Shaping a nanobody against a Streptomyces anti-sigma factor antagonist

The target is an anti-sigma factor antagonist from Streptomyces, possibly just one domain of it: MDVTAGRGRCGVGVEAGEVTWVRVRGEMDPVGARTLRRALLEALERPGTREVAVDLRELVFCDSAGLNALLVARLVAVAGGRVLRLVAPGRQVTRLLEITGADCVFTVGDR

The starting binder is a nanobody of 122 residues: QVQLVESGGGSVQPGGSLRLSCVVSGYTLSKMTIGWFRQVPGKGLEWVSGIYSPVGQTYYADSVKGRFTISQDNAKNTVYLQMNSLKPEDTAMYYCAAQPVRRGSGSSTPYWGKGTQVTVSS

Folding the sequences together gives this model.
Amino acid sequence: MDVTAGRGRCGVGVEAGEVTWVRVRGEMDPVGARTLRRALLEALERPGTREVAVDLRELVFCDSAGLNALLVARLVAVAGGRVLRLVAPGRQVTRLLEITGADCVFTVGDR
Amino acid sequence: QVQLVESGGGSVQPGGSLRLSCVVSGYTLSKMTIGWFRQVPGKGLEWVSGIYSPVGQTYYADSVKGRFTISQDNAKNTVYLQMNSLKPEDTAMYYCAAQPVRRGSGSSTPYWGKGTQVTVSS
């Protein structure tokens, strides 16, 4: 599901399954952050999903609102016994995670 | 050993207010990510609010935004949830959960409190 229509410069797509992929692209803004948060929480509540993989490869800019969406999802994932994994964050996103210390609380991979 | 203890729950009429506390021991609050969750019997956990303590950033579920305020007092190693304009649908057991922000936390289980009951009678 792609929820980018009419909503800023950030796109969020969802491919549901046992591993649900949430693909984020563009530049995060407040609308995009709310969209991302809802998508992540819905994925984590889905009965058939055991893992949510957040593909950040095409996210070129993330701010504190985007980071908060990820942190909320992390807490909800562990509350529900689900796995949350970040995939392929770019340079700016990686730097944001490092500066804030949040890199310590996520599982991050290339795939 | 990290422990979280909630308090401040109780019964209140619609429109009332309560303040929940989550006292953290065994780890420095300013280096944790902390959230409030609630559960109605027979339903799943619902996320309510969170704070990323290293930078003080707060966030809220849509259902409580504008009515609830999360805050921290680092000197007391305590997180608060001020709940105003309470509604019958806010009735639930409220839990705090926390994850240390440190190397390796991405693979560790969060710490949970035992919960505190909030009842809003209509």

The site is mostly helical. The target offers a hydrophobic patch of Leu71, Val72, Leu75, Val76, Val78 and Ala79, bordered by polar Asn68, Arg37 and Arg74. Nearby, Thr100 leads into a loop carrying Gly101, Ala102, Cys104 and Val105. The nanobody starts with framework residues Phe37, Trp47 and Trp112 against the patch, and its binding loops CDR2 and CDR3 reaching the edges. Both chains are numbered sequentially, with no antibody numbering scheme.

None of these nanobodies has been made or assayed, so every structure and outcome is a computed prediction. Each candidate is built from the best design so far, called the template, and compared with it. All mutations are in the binder.

What happens with Y59Q in CDR2? Predicted binding is improved, and this candidate becomes the template. The binder's Tyr59 rested against the target's Asn68 and Val72. Gln59 keeps both contacts and adds a hydrogen bond to Asn68, a natural pairing of two amides. The backbone of binder Thr58 also bonds to Asn68, while that of Ser108 lets go of the target's Arg74. Better engagement of Asn68 probably explains the gain.

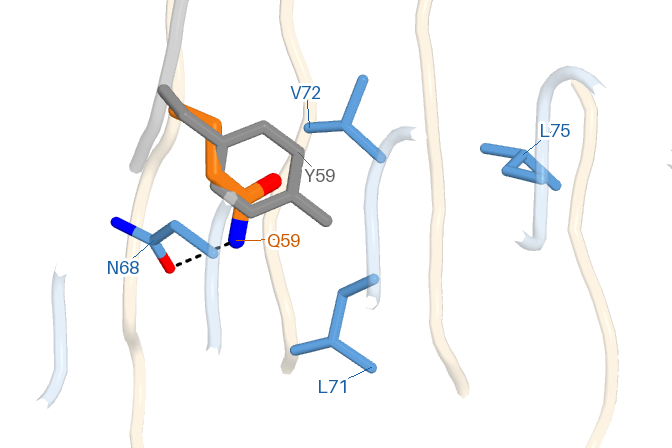
Y59Q beside the target's Asn68 and Val72, with the old side chain gray, the new one orange and target residues blue. These views use one predicted model apiece and draw its polar contacts as dashes; the description keeps to bonds found in a majority of the models.

How do Y52F in CDR2 and S105G in CDR3 fare together? The pair is inferior by the score. In the template, binder Tyr52 lies against the target's Leu71, Thr100 and Ala102 and hydrogen-bonds to the backbone of the last two. Binder Ser105 bonds through its backbone to the target's Arg74, and also to the backbone of Cys104. Both mutations remove a hydroxyl, but the candidate cannot be placed reliably, so neither can be singled out.

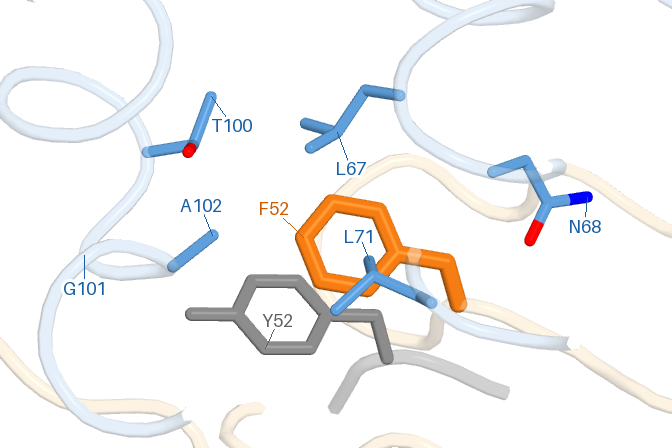
Y52F with the target's Leu71, Thr100 and Ala102.

What does G106F do in CDR3? It reduces predicted binding. The binder's Gly106 used its backbone to hydrogen-bond with the target's Arg74 and the backbone of Cys104. Phenylalanine leans on Cys104 and Val105 instead, and those bonds disappear. In this pose, the added hydrophobic contact apparently does not repay the loss.

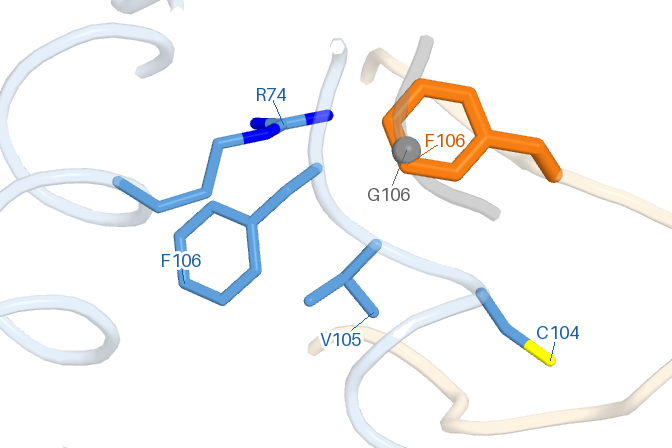
G106F near the target's Arg74, Cys104 and Val105, with the old binder laid onto the new pose.

And G35I in CDR1, combined with G104Y in CDR3? Predicted binding is sharply reduced. The binder's Gly35 only grazed the target's Leu75, and its Gly104 only grazed Cys104. Large side chains may crowd these spots or restrict the backbone, though the model gives no trustworthy pose to check.

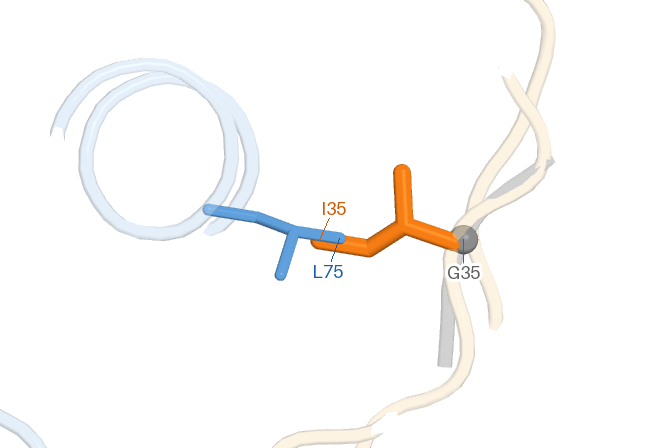
G35I near the target's Leu75, with the candidate laid onto the template's pose.

What comes of T58K in CDR2 with S105D? By the score, this candidate is inferior. Binder Lys58 has no lasting target contact, whereas the Thr58 backbone bonded to the target's Asn68. Binder Asp105 gives up serine's bonds to the target's Arg74 and Cys104 and merely brushes the latter. Binder Tyr52 also leaves the target's Ala102 for Leu67. The binder's Ser108 regains its bond to Arg74, seemingly too little to compensate.

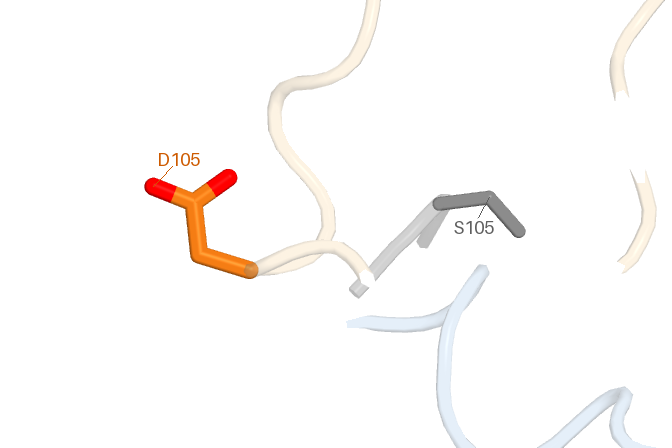
S105D, with the old binder laid onto the new pose and no target residue close enough to draw.

How does Y52R do on its own? Predicted binding is greatly reduced, and no dependable pose emerges. The binder loses the ring that sat against the target's Leu71, Thr100 and Ala102. Arginine can donate hydrogen bonds, but a flexible, charged side chain is probably a poor substitute in this uncharged corner.

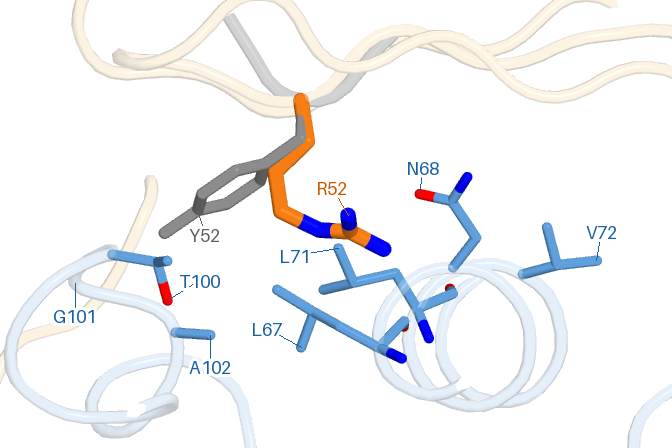
Y52R among the target's Leu71, Thr100 and Ala102, with the candidate laid onto the template's pose.

What about Y52D together with S105D? The result is far inferior by the score, and its placement is uncertain. Aspartate at binder position 52 is too short to replace a ring against the target's Leu71, and its charge is costly to bury. That fits the arginine result, although losing Ser105 may also contribute.

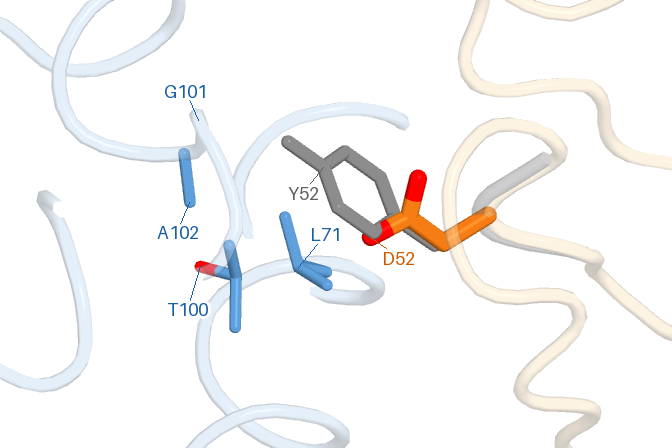
Y52D by the target's Leu71, Thr100 and Ala102, with the candidate laid onto the template's pose.

Where do T58N and S105W lead? They lead to reduced predicted binding. Both replace binder residues that made hydrogen bonds, Thr58 to the target's Asn68 and Ser105 to its Arg74 and Cys104. Tryptophan may be too bulky for serine's place, but the modelled complex is too uncertain to tell.

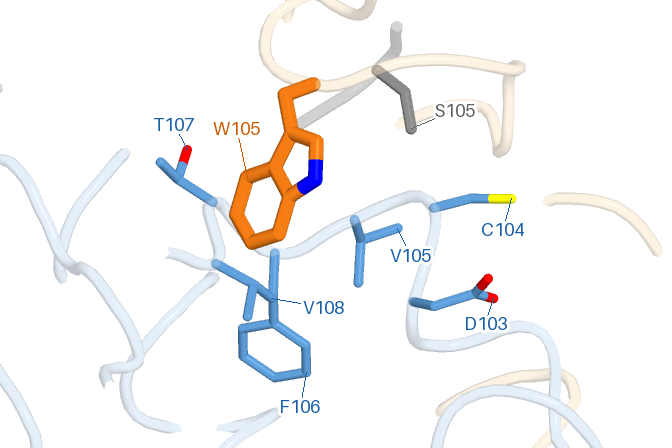
S105W along the target's Asp103, Cys104 and Val105, with the candidate laid onto the template's pose.

What is the effect of R102N and S105A, both in CDR3? The candidate is inferior by the score, and the nanobody shifts. Binder Arg102 hardly reached the target's Cys104, while Asn102 makes a backbone-to-backbone bond with Thr100. Binder Thr33 also gains contacts with the target's Asn68 and Leu71. However, binder Ala105 holds no steady contact, and Tyr52 loses its bonds to the target's Thr100 and Ala102. Those losses appear to outweigh the gains.

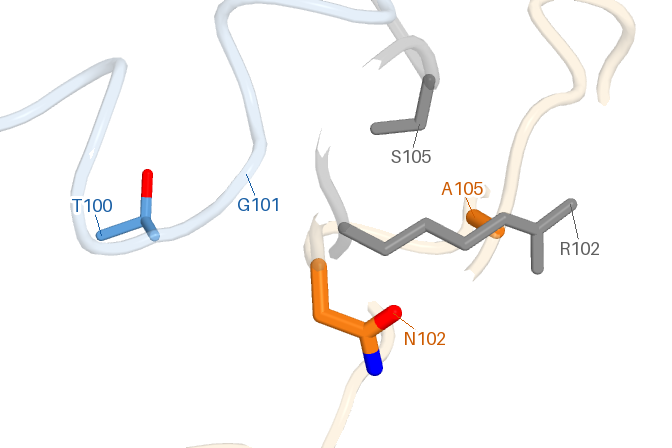
R102N and S105A with the target's Thr100 and Gly101, the old binder laid onto the new pose.

How does a pair of leucines, T58L and G104L, perform? Predicted binding is reduced. Binder Thr58 met the target's Asn68 through its backbone, and Gly104 scarcely met Cys104, so neither offered an obvious pocket for leucine. With no reliable pose, the cause stays open.

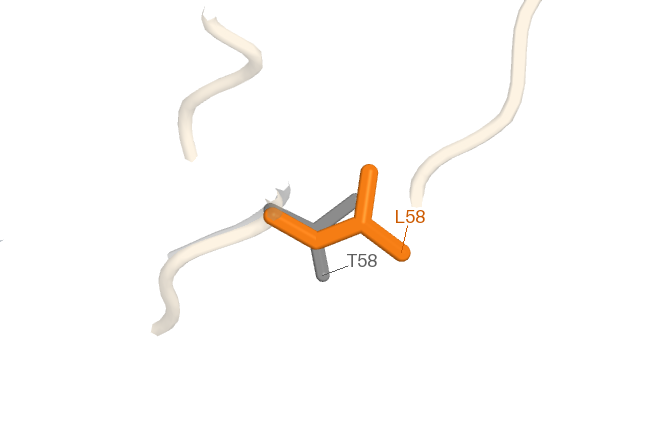
T58L, with the candidate laid onto the template's pose and no target residue close enough to draw.

What follows from R103I in CDR3 with S105D? A steep reduction in predicted binding follows, with no convincing pose. Binder Arg103 only skimmed the target's Cys104, so its contacts explain little. Swapping it for isoleucine while adding aspartate changes the loop's charge and perhaps its shape, on top of removing Ser105.

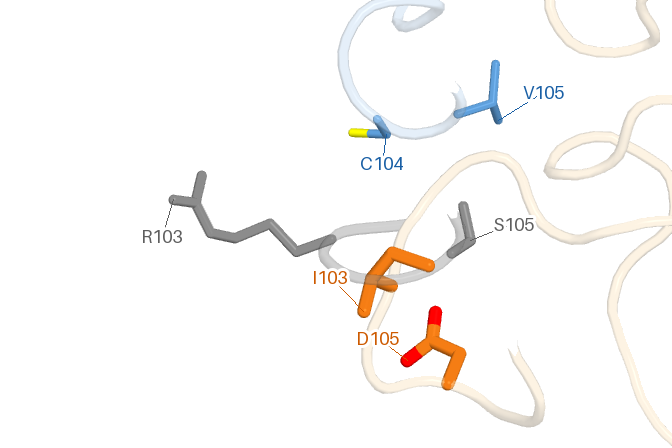
R103I and S105D near the target's Cys104 and Val105, with the candidate laid onto the template's pose.

How does the single CDR3 mutation S107L turn out? It is far inferior by the score. Binder Ser107 had only a glancing contact with the target's Arg74, yet the leucine version cannot be positioned with confidence. The contacts do not explain so large an effect. A small polar residue may help shape this stretch of loop.

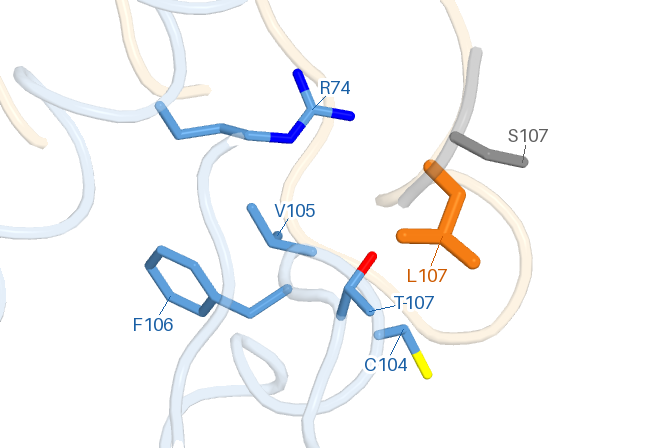
S107L near the target's Arg74, Cys104 and Val105.

What if Y52F is paired with Q57T in CDR2? Predicted binding is reduced. Binder Phe52 sits against the target's Leu67, Asn68, Leu71 and Thr100, without tyrosine's hydrogen bonds. Binder Gln57 had bonded to the target's Asn68 and the backbone of Ser64, and the shorter threonine barely reaches them. Binder Thr58 also loses its bond to Asn68, though Ser108 recovers one to Arg74. CDR2 seems to surrender too many polar contacts at once.

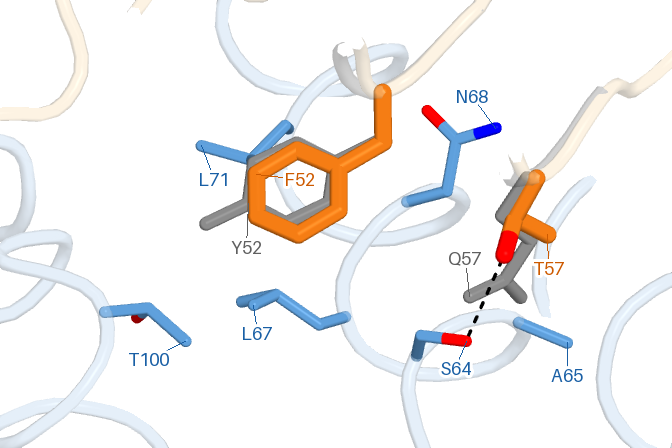
Y52F and Q57T with the target's Ser64, Asn68, Leu71 and Thr100, the old binder laid onto the new pose.

And if Y52F is paired with T33Y in CDR1? Predicted binding is greatly improved, and both mutations enter the template. Binder Thr33 had no consistent contact. Tyr33 hydrogen-bonds to the target's Asn68 and lies against Leu71 and Leu75, a good use of a ring with a polar tip. Binder Phe52 keeps the target's Leu71 and Thr100 but drops its hydrogen bonds.

The pose also moves. Binder Phe37 gains the target's Val72, and binder Asp62 forms a salt bridge with Arg34, while the binder's Trp47 loses Val76 and its Thr58 loses Asn68. Tyr33 is a plausible driver, but it is never tried alone, so the gain belongs to the pair.

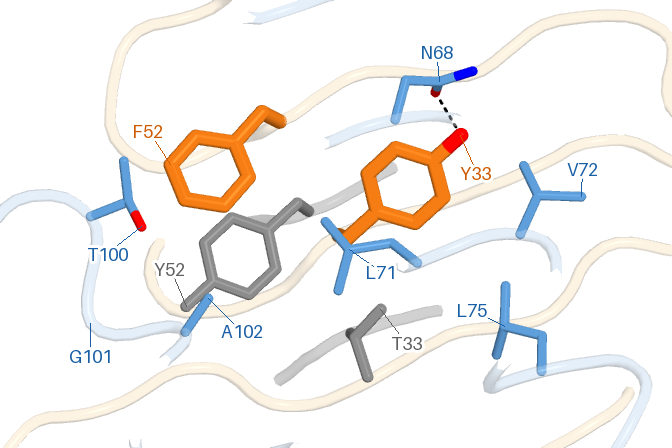
T33Y and Y52F with the target's Asn68, Leu71, Leu75 and Thr100.

What do G106I and T109V do in CDR3? They leave predicted binding essentially unchanged, and the template stays. Before and after, binder position 106 just brushes the target's Cys104, and position 109 its Arg74. In this pose Gly106 no longer makes its earlier hydrogen bonds, which may be why it can now be replaced at little cost.

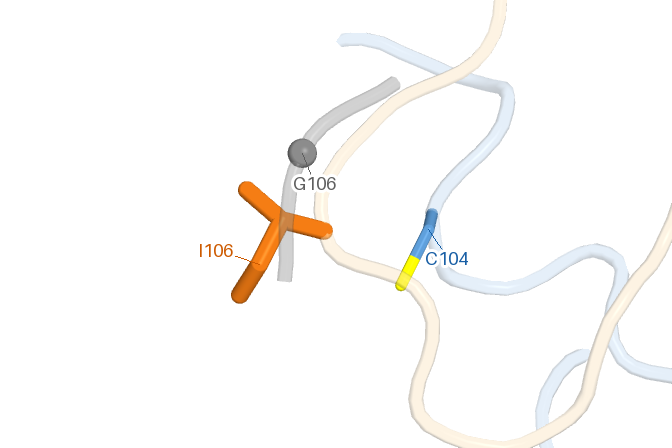
G106I beside the target's Cys104.

What about L29I in CDR1 with Q59Y, which restores the starting tyrosine? This candidate is superior by the score and becomes the template. Binder position 29 makes no steady contact either way. Binder Gln59 bonded to the target's Ser64 and touched Ala65 and Asn68, while Tyr59 bonds to the Ser64 backbone and rests on Ser64 and Asn68. Binder Arg103 gains contact with the target's Cys104, as binder Gln57 stops packing on Ser64 and Arg102 loses a bond to Gly101. The shifted pose may favor tyrosine where the earlier one favored glutamine, though an indirect effect of Ile29 cannot be excluded.

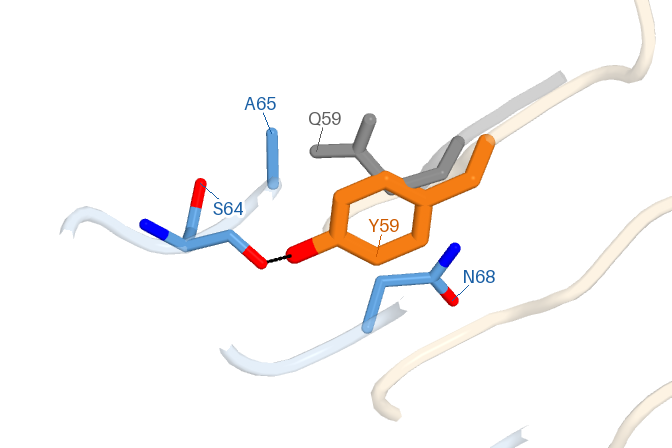
Q59Y with the target's Ser64, Ala65 and Asn68.

How do Q99E and P110Y in CDR3 compare? Predicted binding is heavily reduced. Binder Gln99 hydrogen-bonded to the target's Arg74 and touched Val105. Glu99 makes a salt bridge with Arg74, but also sits against Leu71 and Leu75, where burying a charge is likely costly. Binder Pro110 contacted the target's Leu75 and Val78, whereas Tyr110 keeps only Val78 and lacks proline's rigid backbone. Either mutation could be responsible.

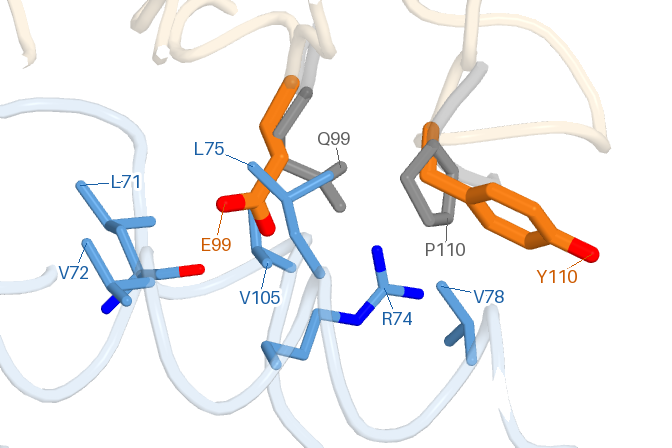
Q99E and P110Y with the target's Leu71, Arg74, Leu75 and Val78.

The best design overall carries L29I, T33Y and Y52F, with position 59 back at tyrosine. Its modelled interface is confident, and its predicted binding is greatly improved over the start: QVQLVESGGGSVQPGGSLRLSCVVSGYTISKMYIGWFRQVPGKGLEWVSGIFSPVGQTYYADSVKGRFTISQDNAKNTVYLQMNSLKPEDTAMYYCAAQPVRRGSGSSTPYWGKGTQVTVSS

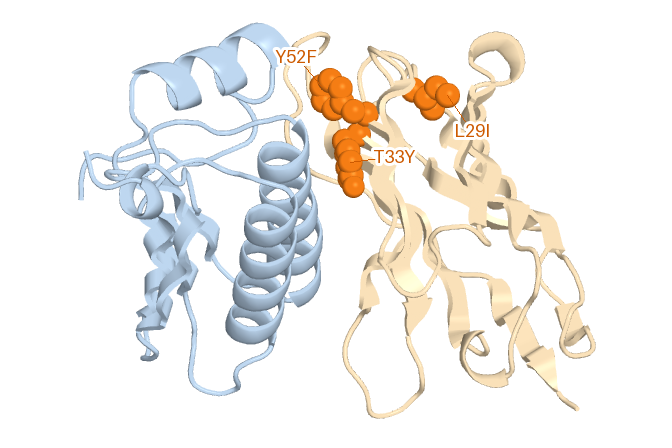
The whole final complex, with the target pale blue, the binder pale orange and side chains that differ from the start as orange spheres.

For this target, the predictions favor broad hydrophobic coverage of Leu71, Val72 and Leu75 and their neighbors. The binder supplies it with Tyr33, Phe37, Trp47, Phe52, Ala97, Pro110 and Trp112, although Phe37, Trp47, Ala97 and Trp112 are never varied. Position 52 does best with an aromatic ring, and phenylalanine comes out ahead only alongside Tyr33.

Around that core, the predictions favor neutral hydrogen-bonding partners: binder Tyr33 for the target's Asn68, Tyr59 for its Ser64, and Gln99 and the Ser108 backbone for its Arg74. Binder Asp62 adds a salt bridge to the target's Arg34. Position 59 takes glutamine or tyrosine, apparently depending on the pose.

The predictions argue against charge at binder position 52, leucine at 107, and the combination of Glu99 and Tyr110. They also favor keeping Gly35, Thr58, Gly104 and Ser105, with the caution that these are only ever changed in pairs. A residue that hardly meets the target is not necessarily free to change.